Substitutions in a nanobody against antibiotic biosynthesis monooxygenase

The target, antibiotic biosynthesis monooxygenase: MNKPTQTAKPYYRIDSFLVPVAARTEFLARVHETHAVLRQQDGFRQDFIVEQHLDEAKLTIVTVAEWDNEDVVANARKQVQVLHAKNNFDPQQFFARLGIKAEMGNYRPVAE

The starting nanobody (VHH): EVQLVESGGGLVQAGGSLRLSCVASGIDISRYLLAWYRQPPGNERDWVATIMPGGISYADSVKGRFTVSRDNAKNTLYLQMNSLEPEDTATYYCWDNFHDIWGQGTLVTVSS

Co-folded model of the target and the binder:
Amino acid sequence: MNKPTQTAKPYYRIDSFLVPVAARTEFLARVHETHAVLRQQDGFRQDFIVEQHLDEAKLTIVTVAEWDNEDVVANARKQVQVLHAKNNFDPQQFFARLGIKAEMGNYRPVAE
Amino acid sequence: EVQLVESGGGLVQAGGSLRLSCVASGIDISRYLLAWYRQPPGNERDWVATIMPGGISYADSVKGRFTVSRDNAKNTLYLQMNSLEPEDTATYYCWDNFHDIWGQGTLVTVSS
């Protein structure tokens, strides 16, 4: 067994969604489906799916996926594309129909 | 202030090619879902193509002929249009999902 200390810094995909409350259940079903695929990919570490209600009409959902490095994320994106094609799913039409706004980004840990 | 400015439209013969540009200011396009739409004369806007972190998709009518790409250093979205047909005649717009902002459009006319 290797020593438990890993010096390789992880890589993060963090997405933020502004979601109408009426769309919450349907949106989260898609998020869980996508994250089930991510959890099966080589180099996946962990994920978090969190929410904050802004008012009666809207909430924010943030999704976090932690990876071993940037290189493994490219294959994970391809597997999500395969899932979308299999399900005849188009994120643009989905977001437009439900009124969802998305901001997506890749992040590295803060240097010490 | 977020702005999108399209350019590259013009008159082209059927079978020809054009590349459209959408220059963004006030946002980092690498974080957002961006799309090309087109509006044929006297008709509604039709979706053409989408690019976001993790995916690219196309309307069936343009698959294999149009390619969307981006240059993050120039903060610019592109639409490469090949094998143009008279039915591709339209004003082309770029759109940003998160900010719900459209460019002014650029006219493409394809003559037979």
């Amino acid at each position: 067994m290797n020593k438990p200390t890993q010096t390789a810094k992880p890589y993060y995909r963090i997405d933020s969604f502004l979601v109408p409350v009426a769309a919450r259940t349907e949106f989260l079903a898609r998020v869980h489906e996508t994250h089930a695929v991510l959890r099966q990919q080589d180099g996946f570490r962990q994920d978090f799916i969190v929410e904050q209600h802004l008012d009666e009409a809207k909430l924010t959902i943030v999704t976090v996926a932690e990876w071993d490095n940037e290189d493994v994320v490219a294959n994970a994106r391809k597997q999500v594309q395969v899932l979308h094609a299999k399900n005849n799913f188009d994120p643009q039409q989905f977001f437009a129909r439900l009124g969802i706004k998305a901001e997506m980004g890749n992040y590295r840990p803060v240097a010490e | 202030e977020v702005q999108l400015v399209e350019s590259g439209g013009g008159l082209v013969q059927a079978g020809g090619s054009l590349r459209l540009s959408c220059v963004a200011s006030g946002i980092d396009i690498s974080r957002y879902l961006l799309a090309w739409y087109r509006q044929p004369p006297g008709n509604e806007r039709d979706w053409v193509a989408t690019i976001m972190p993790g995916g690219i998709s196309y309307a069936d009518s343009v698959k294999g002929r149009f390619t969307v790409s981006r240059d993050n250093a120039k903060n610019t979205l592109y639409l490469q249009m090949n094998s143009l047909e008279p039915e591709d005649t339209a004003t082309y717009y770029c759109w940003d999902n998160f900010h719900d902002i459209w460019g002014q459009g650029t006219l493409v006319t394809v003559s037979s």

The site spanned target strand residues, including R13 and K101 to G105, and helical residues, including R77, Q81, Q92 and F95. All structures and outcomes here were predicted by computer and judged at the interface, with nothing measured. Residues are numbered sequentially along each chain, without an antibody scheme. Each step made one substitution in the nanobody and was compared with the baseline, the best design up to then.

Step 1 was G54D in CDR2, where glycine had a backbone hydrogen bond to target Q81. The variant was expected to be a stronger binder and became the baseline. D54 kept that bond and formed salt bridges with target R13 and R77. Placing a carboxylate between arginines probably outweighed the hydrogen bonds lost elsewhere, from nanobody Y37 to target Q92 and from the nanobody's P53 backbone to R13.

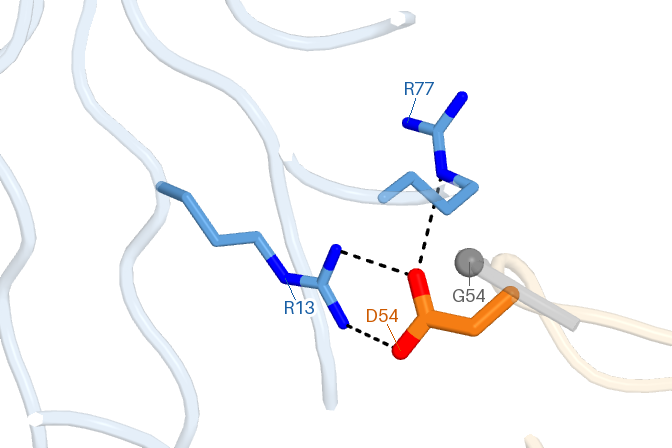
G54D beside target R13 and R77, with the old side chain gray, the new one orange and target residues blue. Each close-up shows one of several predicted models, with close polar atoms joined by dashes; the discussion ignores those that don't recur across predictions.

Step 2 tried N97Y in CDR3, where asparagine hydrogen-bonded to the target backbone at I100 and A102. A much weaker binder was predicted. The complex could not be modelled reliably, but a large ring seems a poor substitute for a compact amide that pairs with backbone groups.

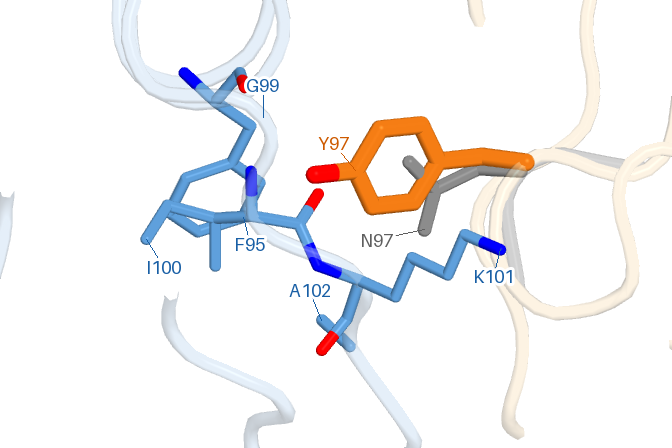
N97Y overlaid on the baseline pose, near target F95, I100 and A102.

Step 3, N97I, replaced the same backbone-bonding amide with a branched hydrocarbon. This too was expected to bind much more weakly, and its placement was uncertain. Isoleucine is close to asparagine in size, which suggests that the position needed the hydrogen bonds as well as the fit.

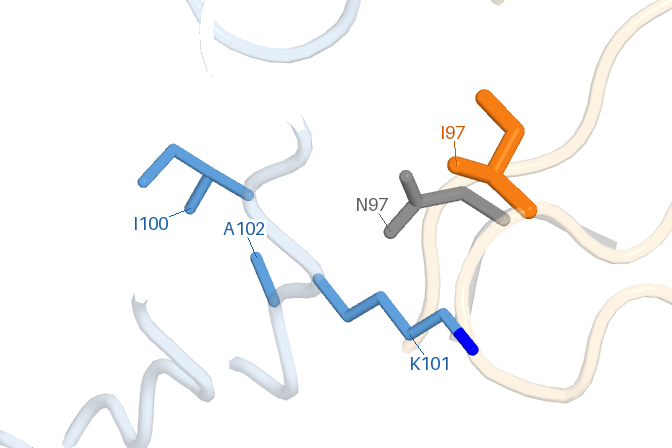
N97I overlaid on the baseline pose, near target I100, K101 and A102.

Step 4 was L33D in CDR1, where leucine rested against target F95. Predicted binding fell sharply, and no dependable pose emerged. Burying a charge against a phenyl ring would likely cost hydration energy while giving up a hydrophobic contact.

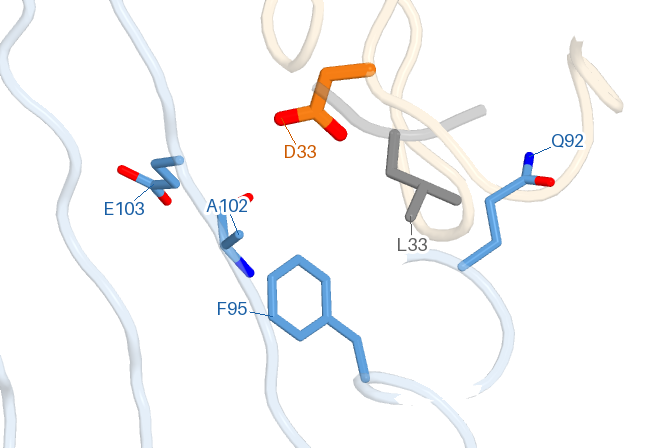
L33D with target Q92, F95, A102 and E103.

Step 5 made F98W in CDR3, where phenylalanine lay along target K101, A102 and E103. The result was expected to be a stronger binder, and W98 was carried forward with D54. Tryptophan retained those contacts and reached target S16, F17 and L18 as well. Its broader ring system probably helped by covering more of the strand surface.

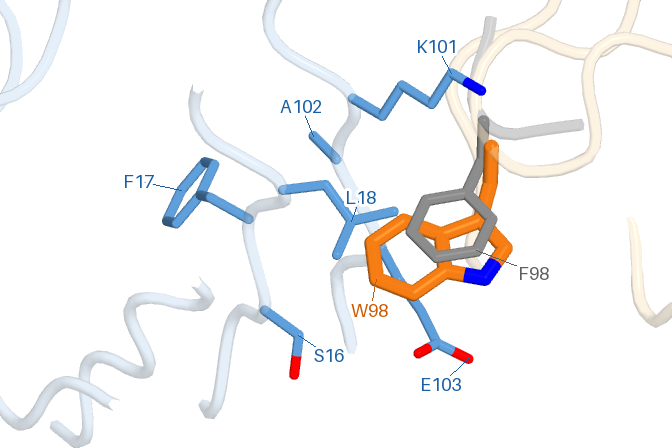
F98W with target S16 to L18 and K101 to E103.

Step 6, W98K, put lysine in place of the ring spanning those two stretches of strand. The prediction was for a much weaker binder, with no trustworthy pose. A thin, flexible chain would cover less surface than either aromatic residue, and its charge may have been unwelcome near target K101.

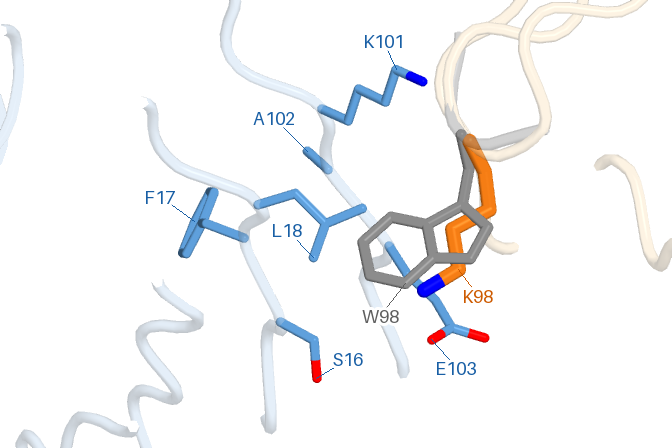
W98K overlaid on the baseline pose, near target S16 to L18 and K101 to E103.

Step 7 was D54N. In the current baseline, the aspartate formed a salt bridge with target R13 and leaned on R77. The variant was expected to be a weaker binder. N54 showed only a backbone hydrogen bond to target Q81. Since asparagine has nearly the shape of aspartate, the missing charge was the likely cause.

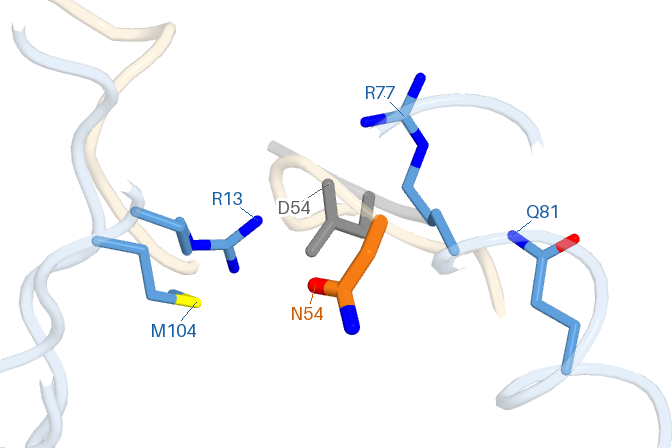
D54N with target R13, R77, Q81 and M104.

Step 8 tried R31Y in CDR1. Arginine lay against target E103 and formed a salt bridge with it, while hydrogen-bonding to target Y107 and, backbone to backbone, to M104. Much weaker binding was predicted. Y31 kept the backbone bond and touched target M104 and G105, and nanobody M52 also met M104. That added packing apparently could not replace the interactions with E103 and Y107.

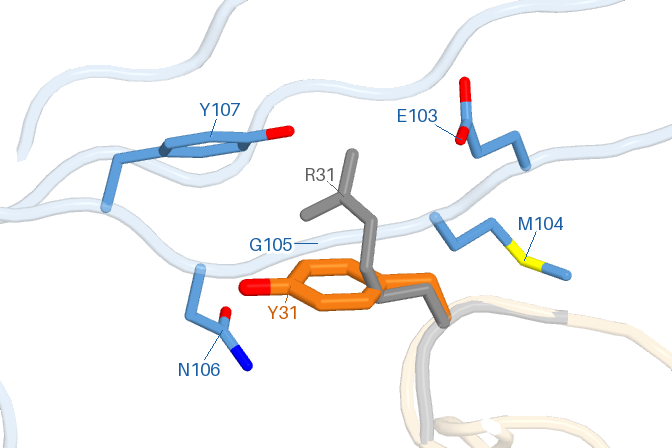
R31Y with target E103 to Y107.

Step 9 was T50R in CDR2, where threonine sat against target Q92. The variant was expected to be a far weaker binder and could not be placed with confidence. A long, charged side chain may simply have had no room against that helix.

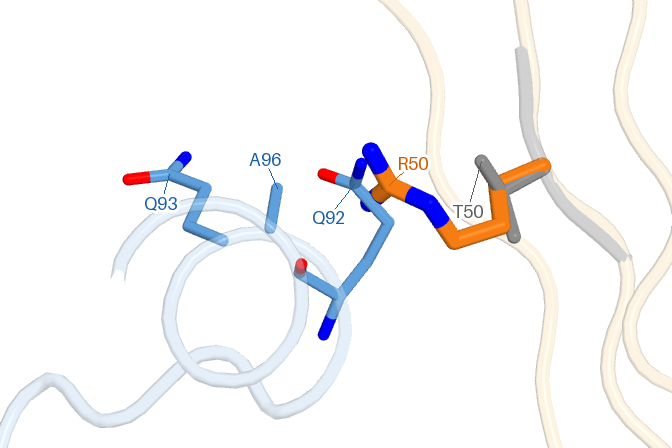
T50R overlaid on the baseline pose, near target Q92, Q93 and A96.

Step 10, D54Q, exchanged the aspartate next to target R13 and R77 for a longer, neutral amide. A weaker binder was expected. Q54 touched R77 and had the backbone bond to target Q81, but made no salt bridge. As with asparagine, polarity without charge seemed insufficient.

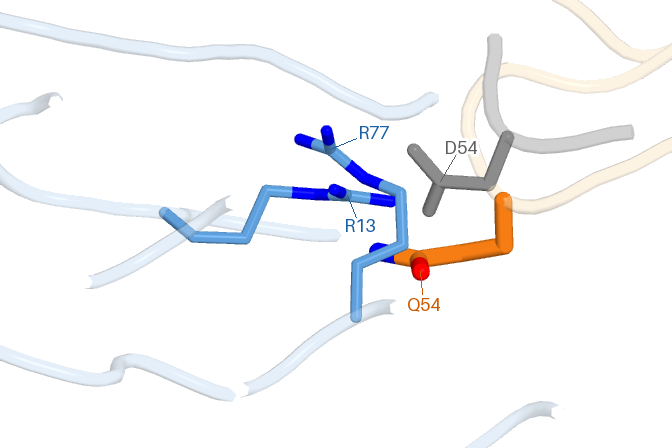
D54Q with target R13 and R77.

Step 11 made P53Y in CDR2, where proline contacted target M104. Predicted binding was about the same, so the baseline kept proline. Tyrosine lay against target R13 and R77 instead, and one set of packing contacts may have roughly paid for the other.

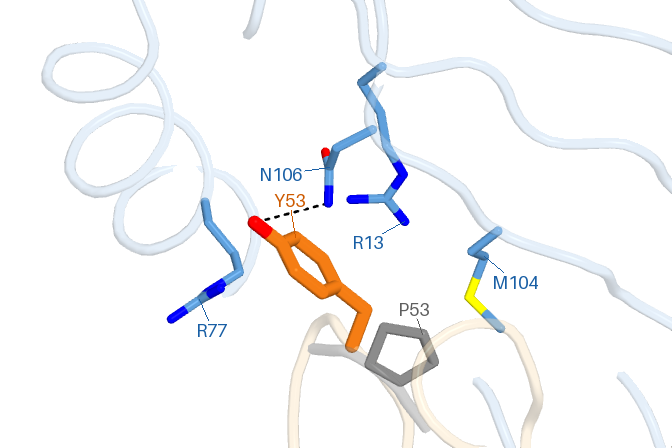
P53Y with target R13, R77, M104 and N106.

Step 12 was D54Y, replacing the partner of target R13 and neighbor of R77 with an aromatic residue. This was expected to be a much weaker binder. Y54 rested on R77 with a backbone bond to target Q81, and nanobody M52 gained contact with target Q92. The salt bridge was gone, and the larger drop than with the amides suggested an extra cost from bulk or lower polarity.

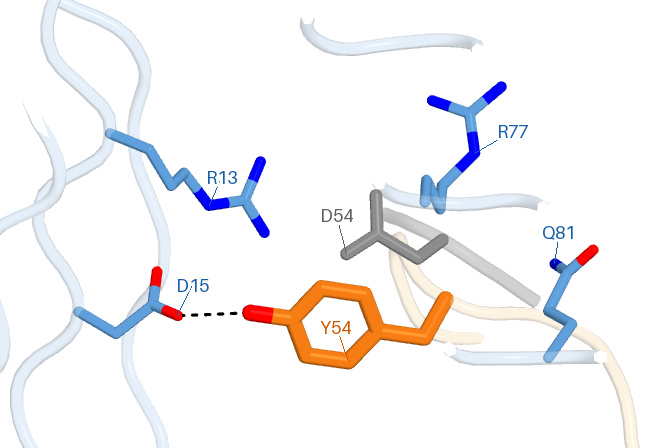
D54Y with target R13, D15, R77 and Q81.

Step 13 tried Y32Q in CDR1, where tyrosine both lay against target E103 and hydrogen-bonded to it. The outcome was a much weaker predicted binder. Glutamine made the same kinds of contact with E103, so the contacts did not explain the loss. The ring may have helped to hold the loop in shape.

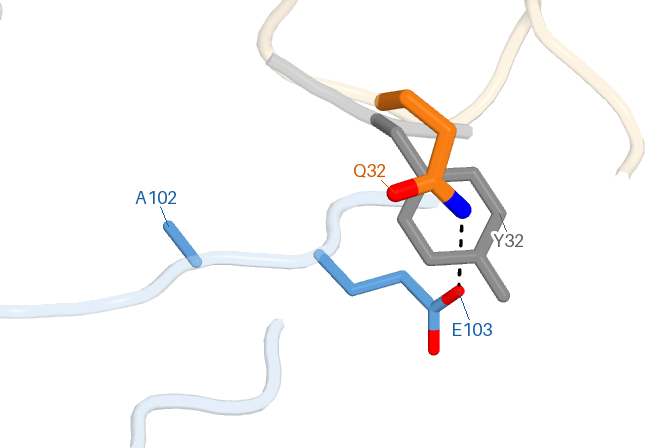
Y32Q with target A102 and E103.

Step 14, D54L, swapped the carboxylate beside target R13 and R77 for a nonpolar side chain of similar shape. It was expected to bind far more weakly. L54 touched target M104 and had the backbone bond to Q81, but engaged neither arginine. A hydrophobic contact was apparently a poor trade for charge pairing, even without a bulky ring.

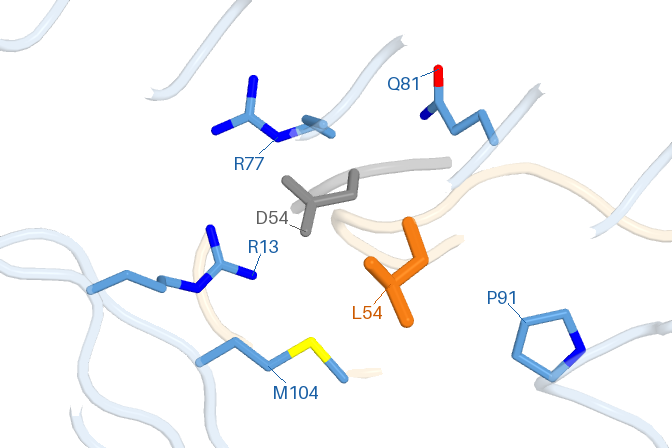
D54L with target R13, R77, Q81 and M104.

Step 15 was D100H in the nanobody's CDR3, where aspartate only grazed target K101. The variant was expected to be a weaker binder. H100 settled against K101, and nanobody L33 and M52 gained contact with target Q92 and M104, respectively. However, nanobody N97 lost contact with K101, and W98 with target F17. Those shifts, or the removal of a negative charge near a lysine, could account for the decline.

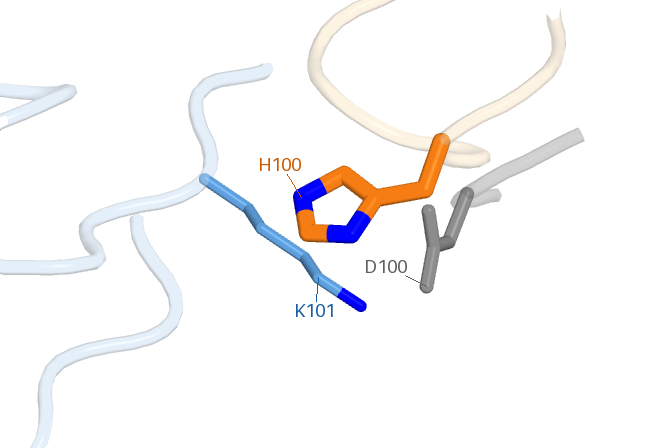
Nanobody D100H with target K101.

Step 16 made D54F at the aspartate that paired with target R13 and touched R77. The prediction was for a much weaker binder. F54 lay against target R77 and M104 and had the backbone bond to Q81. As with tyrosine and leucine, nonpolar contact did not seem to make up for the salt bridge.

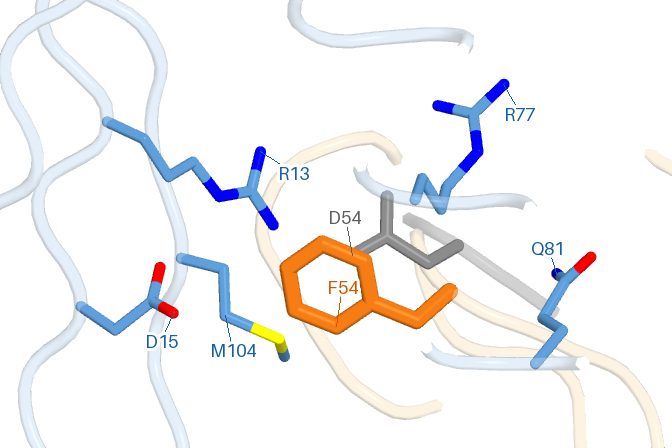
D54F with target R13, R77, Q81 and M104.

Step 17 was T50A, shortening the side chain that met target Q92. A stronger binder was expected, and A50 joined the baseline. Alanine still touched Q92, while nanobody L33 gained contact with Q92 and M52 with target M104. A smaller residue may have let the surfaces settle closer, consistent with the arginine result. The same added contacts appeared with D100H, though, so they were no guarantee of a gain.

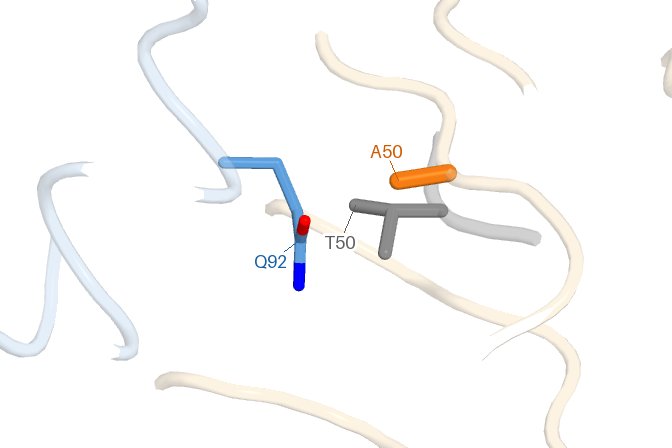
T50A with target Q92.

Step 18, R31D, reversed the charge of the residue that paired with target E103 and hydrogen-bonded to M104 and Y107. It was expected to be a much weaker binder, and no reliable pose was found. Aspartate would probably repel E103 and, like tyrosine, could not supply the salt bridge.

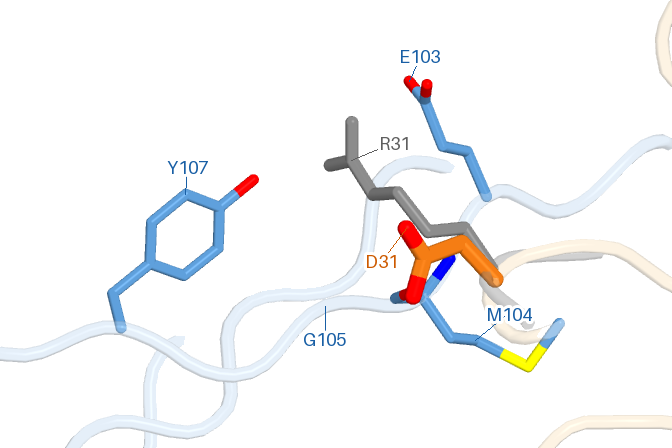
R31D overlaid on the baseline pose, near target E103, M104, G105 and Y107.

The best design carried G54D, F98W and T50A. Its interface was modelled with confidence, and it was expected to be a much stronger binder than the starting nanobody.

Its sequence: EVQLVESGGGLVQAGGSLRLSCVASGIDISRYLLAWYRQPPGNERDWVAAIMPDGISYADSVKGRFTVSRDNAKNTLYLQMNSLEPEDTATYYCWDNWHDIWGQGTLVTVSS

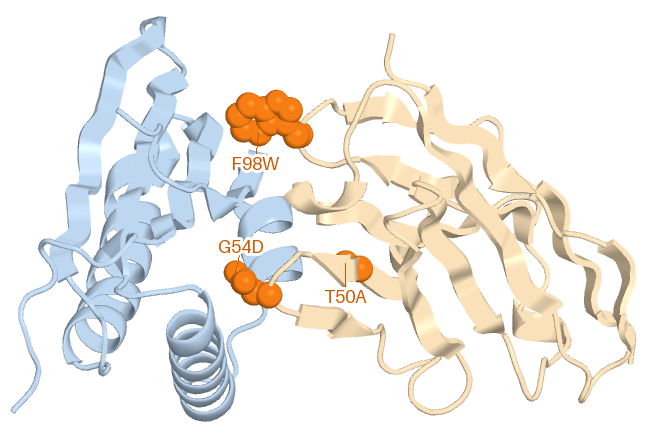
The whole final complex, with the target pale blue, the nanobody pale orange and the side chains that differ from the start as orange spheres.

For this target, the predictions favored matched charges at separate parts of the site: aspartate at nanobody position 54 for target R13 and R77, and arginine at position 31 for target E103. They also favored tyrosine at 32 against E103, asparagine at 97 for the target backbone at I100 and A102, and a broad aromatic at 98 across the strands, with tryptophan preferred to phenylalanine. Facing the helix at target Q92 and F95, they preferred a hydrophobic leucine at 33 and a small alanine at 50. Position 53 accepted proline or tyrosine, while 100 did better with aspartate than histidine.

The predictions argued against neutral residues at 54, especially hydrophobic ones, against losing the positive charge at 31 or the ring at 32, and against replacing the amide at 97 with nonpolar bulk. The charged residues tried at 33, 50 and 98 were also disfavored. Extra packing was not expected to help where it came at the price of a salt bridge.